Scientist: The target is the ribonuclease VapC. Its site is a mostly helical surface where acidic side chains lie beside a hydrophobic patch, and the binder is an 88-residue minibinder.

Target sequence: MSDYYVLDACALIAFLNDEAGADVVEELLRKSNHQEPNLFLHRLNLLEVYYGIYREVGPEISEQTLEKIRALPVTEVTEITQEVFLEAGRLKATYRLSLADSIAAAEAKVRGASLVTADHHEFDLIATREDIAFRWIR

Starting binder: SPEEEKRLRMYAETREELKALLAEVEGEPDSPEQEAEIRAIRASIRFLRVNADNGVPIKKVYEIYFPPGNPFERIKAVFEEVLDKYGV

Predicted structure:
């Protein structure tokens, strides 16, 4: 396995809730290698999952969802490196992205990874203008 | 290995029982509760496929999925039946 991926919150939710695109995310998860990590999730994007579920159904289900994600073969990225910081800042300043989306896109670019997302509203323009690979789940 | 074969067998049996439950629930009257259970069964089957490949013991999946107050008692019962069968 040589391809690298960064997951955003909508991709994880699609998998966990059996929404459209769940098959694409499942395929990536099943091909993942424990010894050579290739699937990444930034902690800020995990935080986005957490508060989204918390808002809808409360903290118990939100905490359960964290446990589900941490059982998956996904590497949680816990820092913002200087390179990611500058690129996320540039993307946020250049486009109308949320902070979490700018971090996910910057992580994908810096790692030479594909950003796994369903969010065409946020990313279609970026996909045409930036040297950032996308893996669309739907 | 014999241990890995048992682990995978437990996953396969759980998935087969969940597919049978899915067919049963799909035949029940339409309701928001029925739709939620169908989605939960499908999500469970998907989660099992990933965790079987990832080396996770099925007892860990059970512990994650069924905290006290879980509304999907029939799904919980499928897991419990398989765990009981294998003495886990």
């Amino acid at each position: 396995m040589s391809d690298y991926y960064v997951l955003d919150a909508c991709a994880l939710i699609a998998f966990l809730n059996d929404e459209a695109g769940a098959d694409v995310v499942e395929e990536l998860l099943r091909k993942s290698n424990h010894q050579e990590p290739n699937l990444f999730l930034h902690r800020l994007n995990l935080l986005e999952v957490y508060y989204g579920i918390y808002r809808e159904v409360g903290p118990e289900i939100s905490e359960q969802t964290l446990e589900k994600i941490r059982a998956l073969p996904v590497t949680e990225v816990t820092e913002i490196t200087q390179e990611v910081f500058l690129e996320a800042g540039r993307l946020k300043a250049t486009y109308r992205l949320s902070l979490a989306d700018s971090i996910a896109a910057a992580e994908a670019k810096v790692r030479g990874a594909s950003l796994v997302t369903a969010d065409h509203h946020e990313f279609d323009l970026i996909a045409t203008r930036e040297d950032i690979a996308f893996r669309w789940i739907r | 290995s014999p241990e890995e074969e048992k682990r995978l067998r437990m996953y396969a049996e759980t998935r087969e029982e969940l597919k049978a439950l899915l067919a049963e629930v799909e035949g029940e009257p339409d309701s928001p509760e029925q739709e939620a259970e169908i989605r939960a069964i499908r999500a469970s089957i998907r989660f099992l496929r990933v965790n079987a490949d990832n080396g996770v013991p099925i007892k860990k999946v059970y512990e994650i999925y069924f905290p006290p107050g879980n509304p999907f008692e029939r799904i919980k019962a499928v897991f419990e039946e398989v765990l009981d069968k294998y003495g886990v």

Colleague: Every structure here is predicted, and every outcome is computed from those models rather than measured. Each trial is compared with the reference, the best design so far.

Scientist: The first trial makes the binder replacements R46E and R49K, in helix 2. R46 forms salt bridges with target D18, D23 and E26 and lies against F15 and A22. R49 pairs with target E26, beside R30.

Colleague: The pair is predicted to be severely damaging, and no reliable binding pose emerges. Glutamate facing three carboxylates is the likely problem, though the lysine's share is unknown.

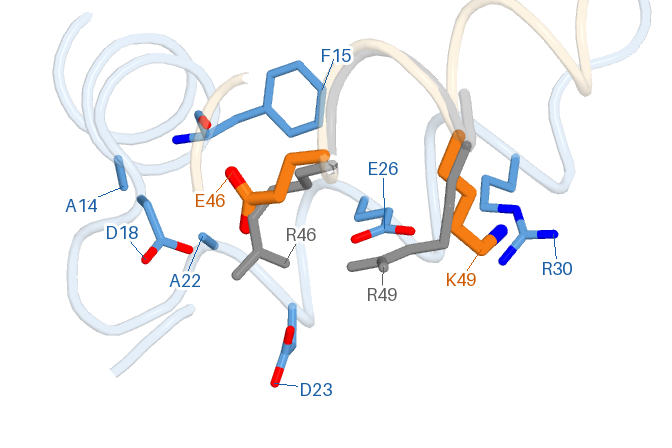
R46E and R49K overlaid on the reference pose near target D18, D23, E26 and R30, with old side chains gray, new ones orange and target residues blue. Only one of the repeated predictions is pictured each time, with dashes for its possible hydrogen bonds; a bond that most other predictions lack is treated as absent in the text.

Scientist: What about R39E with P68A? R39 hydrogen-bonds to the target backbone at N17 and D18, while P68, in a binder loop, grazes target E60.

Colleague: This is also predicted to be very damaging, leaving the binder's placement uncertain. Glutamate cannot donate those hydrogen bonds and may repel target D18, but P68A could contribute.

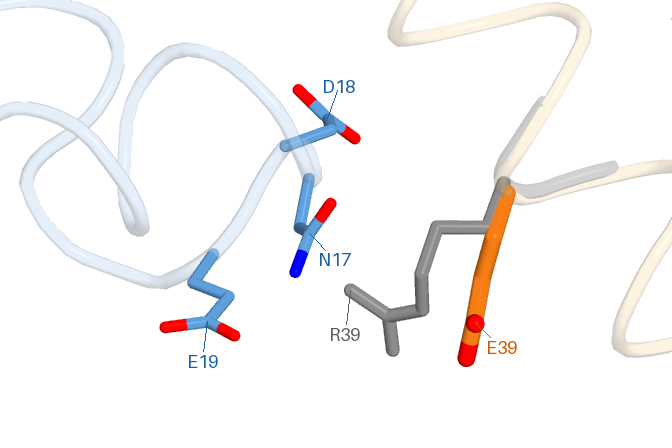
R39E overlaid on the reference pose near target N17, D18 and E19.

Scientist: And R46Q alone, at the arginine that bridges the three target acids?

Colleague: It is predicted to be severely damaging. No dependable pose remains. Glutamine is polar but shorter and neutral, which suggests that this position needs arginine's charge, its reach or both.

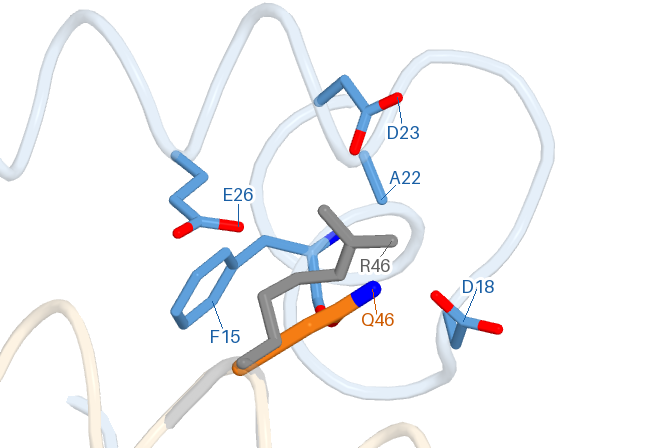
R46Q overlaid on the reference pose among target D18, D23 and E26.

Scientist: Next is N54M. This helix 2 asparagine hydrogen-bonds to target H34 and the backbone of A71.

Colleague: That replacement is predicted to be advantageous and joins the reference. Methionine gives up those bonds and rests against target H34, L72 and P73. A flexible, nonpolar chain probably suits this edge of the hydrophobic patch.

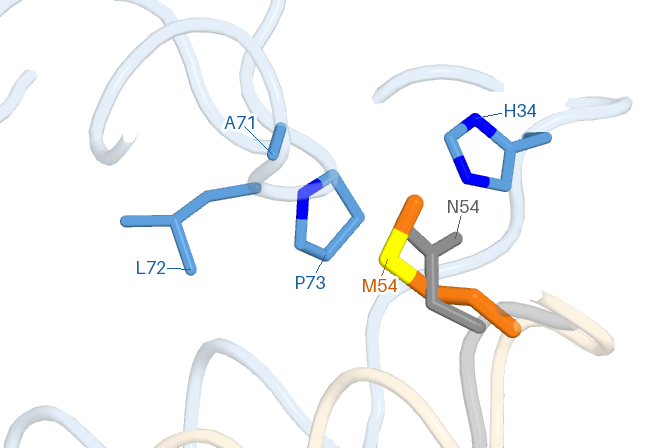
N54M beside target H34, A71, L72 and P73.

Scientist: How about A43R with R46K? A43 brushes target L16, N17 and D18, and R46 holds the acidic cluster.

Colleague: Together they are predicted to be highly damaging, with no trustworthy pose. Lysine keeps the charge but lacks arginine's broad hydrogen-bonding head, and the new arginine may crowd the interface. Either could be responsible.

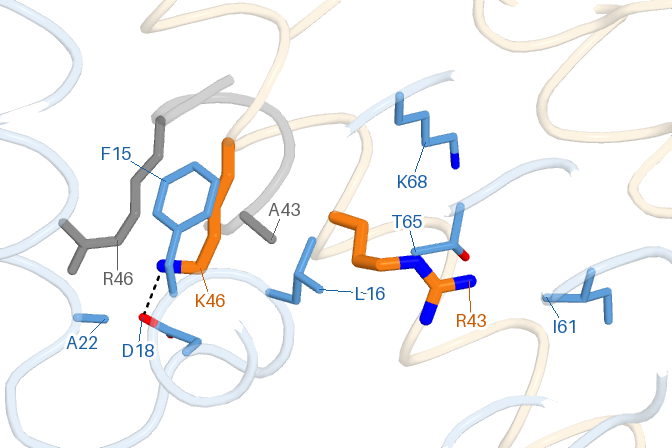
A43R and R46K with target F15, L16, D18 and K68.

Scientist: Take R42P with V50Y. R42 leans on target D18, and V50 sits against target F15, L29 and P73.

Colleague: The combination is predicted to be tolerated, and the reference stays. Proline still touches target D18, while tyrosine meets target F15, E26, L29, R30 and L72. Proline usually strains a helix, so gains and costs may cancel here.

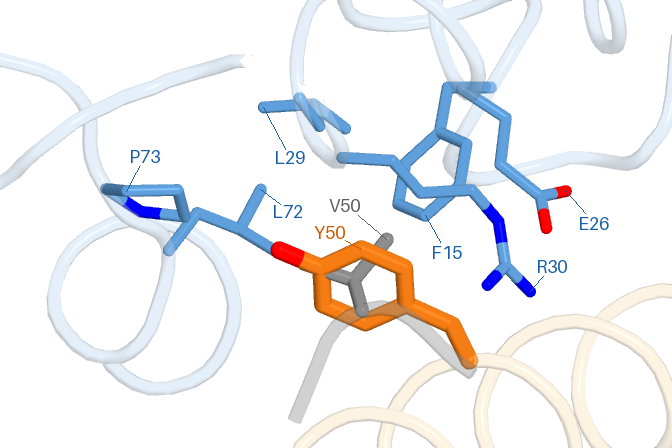
V50Y among target F15, E26, L29, R30 and L72.

Scientist: In helix 3, what of I58L with Y65L? I58 has no consistent target contact, and Y65 lies against target K68.

Colleague: They are predicted to be advantageous, and both carry forward. L58 still has no regular partner, and L65 keeps the contact with target K68. The contacts don't explain the gain, though the binder's own packing might improve.

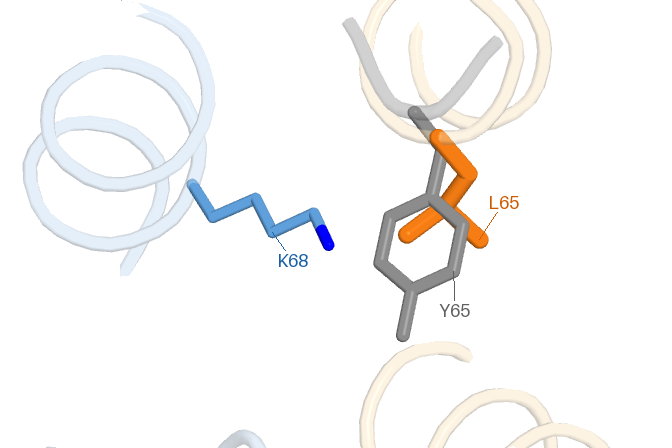
Y65L beside target K68.

Scientist: Then R15E, in binder helix 1, where the arginine makes no lasting contact with the target?

Colleague: This one is predicted to be advantageous, so it enters the reference. The glutamate also stays off the target, although binder R42 gains a salt bridge to target D18 and binder I64 regains contact with target E67. Any benefit is presumably indirect.

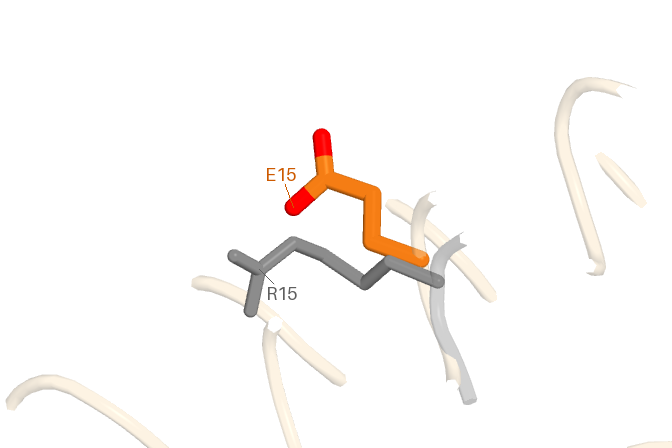
R15E on the binder, with no target residue close enough to draw.

Scientist: What does A43L do? The alanine now skims target F15, L16 and D18.

Colleague: It is predicted to be damaging. Leucine settles against target F15 and L16, while binder R39 stops resting on target D18. Neighboring side chains may be disturbed, but the contacts offer no clear cause.

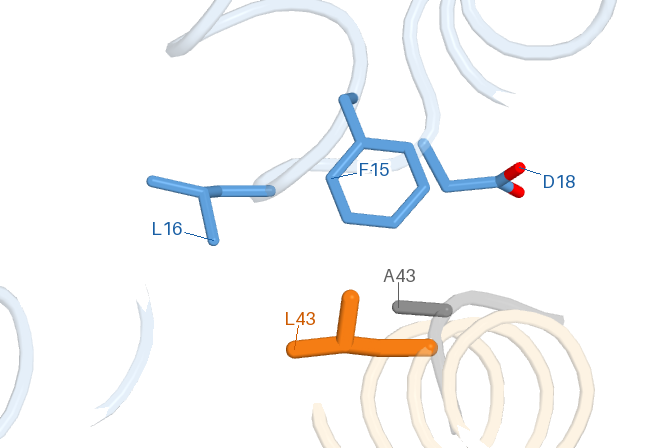
A43L facing target F15, L16 and D18.

Scientist: Consider R39Y with F47D. R39 bonds to the backbone of target D18, and F47 rests on target K68 and L72.

Colleague: These are predicted to be severely damaging, and the binder cannot be placed reliably. Burying aspartate against a leucine is probably costly, and tyrosine may not reproduce the backbone bond. Their effects can't be separated.

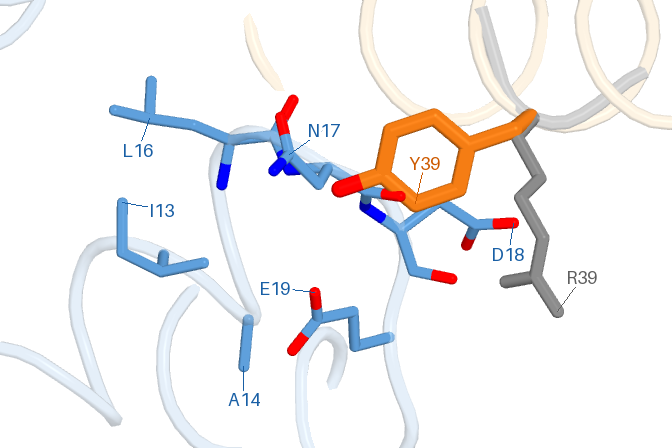
R39Y overlaid on the reference pose near target L16, N17, D18 and E19.

Scientist: And R39K with R46F? Both arginines reach target D18, with R46 also bridging to D23 and E26.

Colleague: The result is predicted to be strongly damaging, without a convincing pose. Phenylalanine cannot form salt bridges, which fits the large loss in every variant lacking R46, although R39K may add to it.

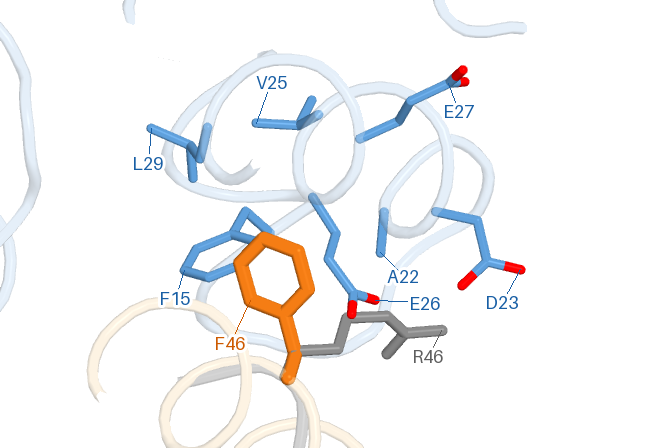
R46F overlaid on the reference pose near target F15, A22, D23 and E26.

Scientist: Next, R42F with I64E. R42 has its salt bridge to target D18, and I64 lies along target E67 and K68.

Colleague: This pairing is predicted to be very damaging. F42 touches target D18 without a charge to pair, and E64 only grazes target E67, K68 and A71. The lost bridge and thinner nonpolar packing could both matter.

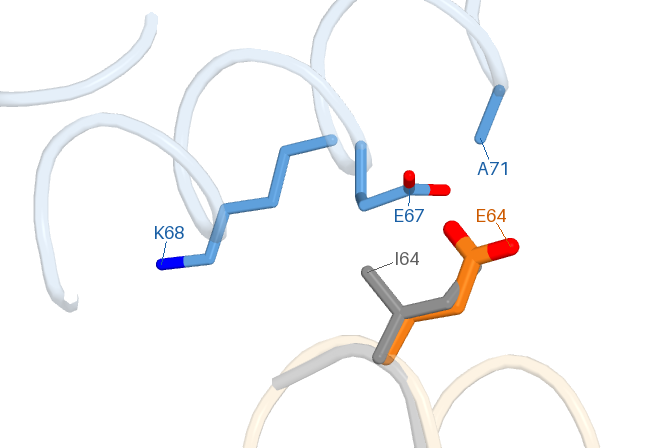
I64E beside target E67, K68 and A71.

Scientist: What about N51Q, where the helix 2 asparagine only just reaches target A71?

Colleague: Glutamine is predicted to be tolerated, but isn't carried forward. Its longer chain hydrogen-bonds to the backbone of target A71. That bond may merely replace one with water, bringing little net gain.

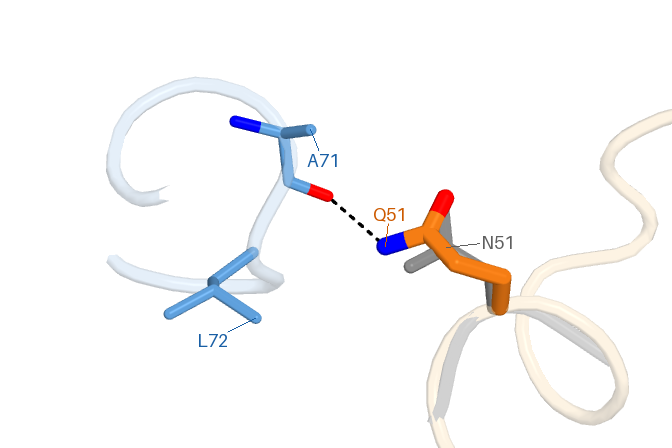
N51Q near target A71 and L72.

Scientist: How does V50F fare, given valine's contacts with target F15, L29 and P73?

Colleague: It is predicted to be severely damaging. The ring keeps those partners and adds target E26, R30 and L72, while binder R39 and R42 lose their packing against target D18. It may shift the helix. Yet tyrosine here is tolerated alongside R42P in an earlier reference, so size alone is no explanation.

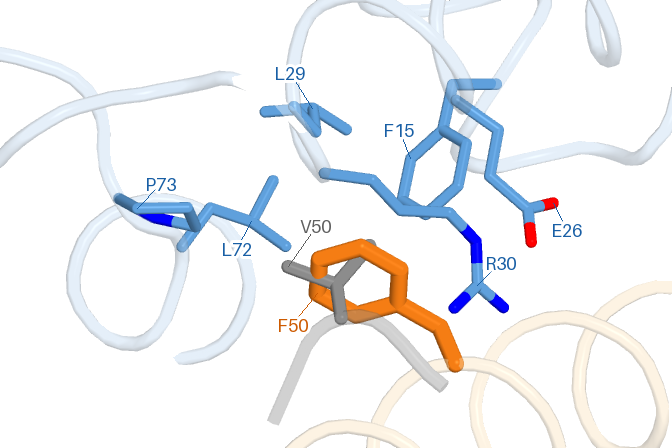
V50F among target F15, E26, L29, R30, L72 and P73.

Scientist: Now R49E. The arginine pairs with target E26 but sits close to the like charge of target R30.

Colleague: The reversal is predicted to be damaging. Glutamate bridges to target R30 and now faces a like charge in target E26. Since binder D53 already pairs with R30, a positive residue serving E26 seems more useful.

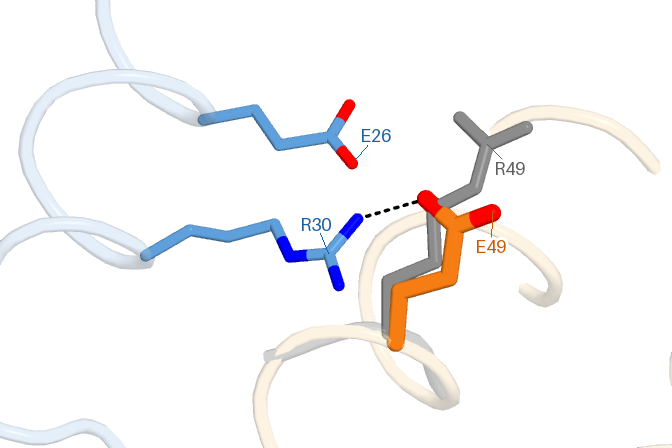
R49E beside target E26 and R30.

Scientist: And A43F with P67N? A43 lightly touches target F15, L16 and D18, and loop residue P67 rests on target Q64.

Colleague: The two are predicted to be tolerated, leaving the reference unchanged. F43 meets target F15, L16 and K68, and N67 still touches target Q64. So position 43 can apparently hold a large residue in this combination, despite the leucine result.

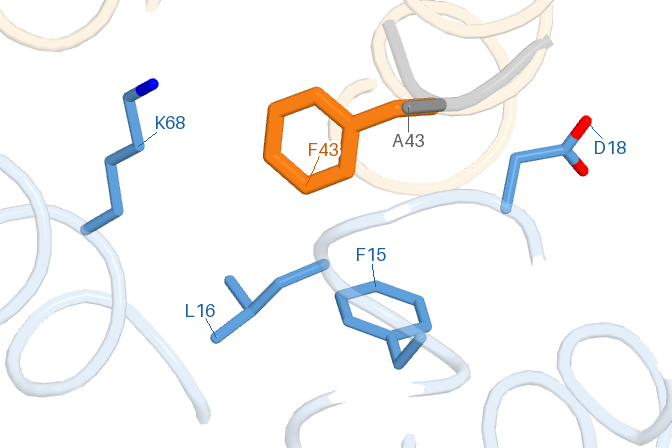
A43F near target F15, L16, D18 and K68.

Scientist: What about R42Y with M54F? R42 bridges to target D18, and M54 now lies on target L72 and P73.

Colleague: That variant is predicted to be highly damaging. Y42 touches target D18 without the bridge, and F54 leaves target L72 for R30, S32 and H34 while keeping P73. Binder R46 also loses its bridge to target D23. Weaker charge pairing is a plausible cause, but neither replacement is isolated.

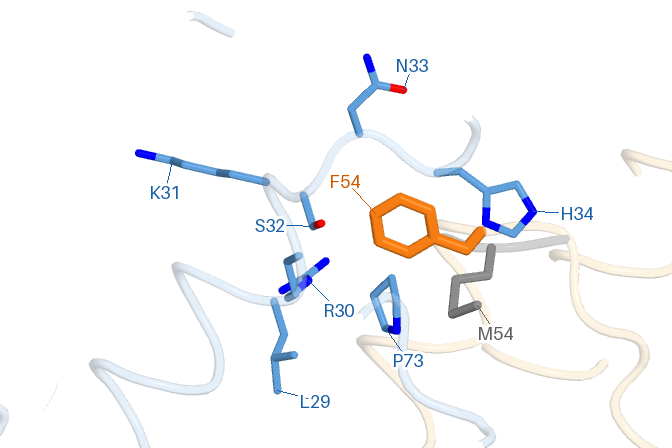
M54F near target R30, S32, H34 and P73.

Scientist: Which design comes out best overall?

Colleague: The one carrying R15E, N54M, I58L and Y65L. Together these are predicted to be strongly advantageous over the start, with a confidently modelled interface.

Final binder: SPEEEKRLRMYAETEEELKALLAEVEGEPDSPEQEAEIRAIRASIRFLRVNADMGVPLKKVYEILFPPGNPFERIKAVFEEVLDKYGV

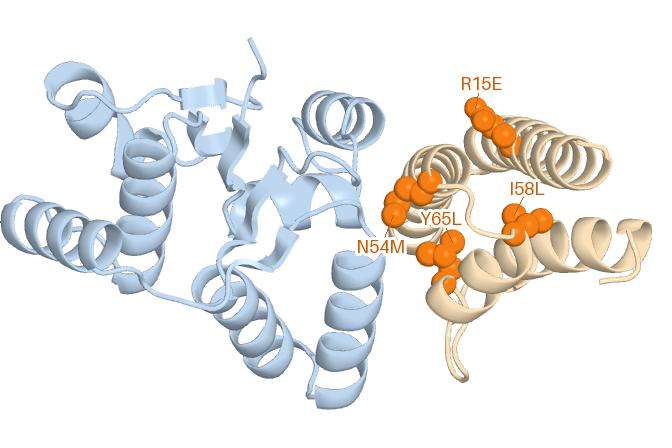
The whole final complex, with the target pale blue, the binder pale orange and side chains that differ from the start as orange spheres.

Scientist: So what does this target want from a binder?

Colleague: The predictions favor a helix that presents arginines to the target's acids. Binder R46 is central, bridging target D18, D23 and E26. Binder R39 and R42 engage target D18, binder R49 pairs with target E26, and binder D53 answers target R30.

Beside those charges, they favor nonpolar packing: binder V50 on target F15, L29 and P73, binder F47 on target K68 and L72, a flexible methionine at binder position 54 on target L72 and P73, and binder I64 along target E67 and K68.

They argue against replacing R46, reversing the charge of R49, or putting phenylalanine at binder position 50 or leucine at 43. Acids at binder positions 39, 47 and 64 also look unfavorable, though that evidence comes only from paired replacements. Extra contacts alone don't reliably improve predicted binding, and positions away from the interface can matter too.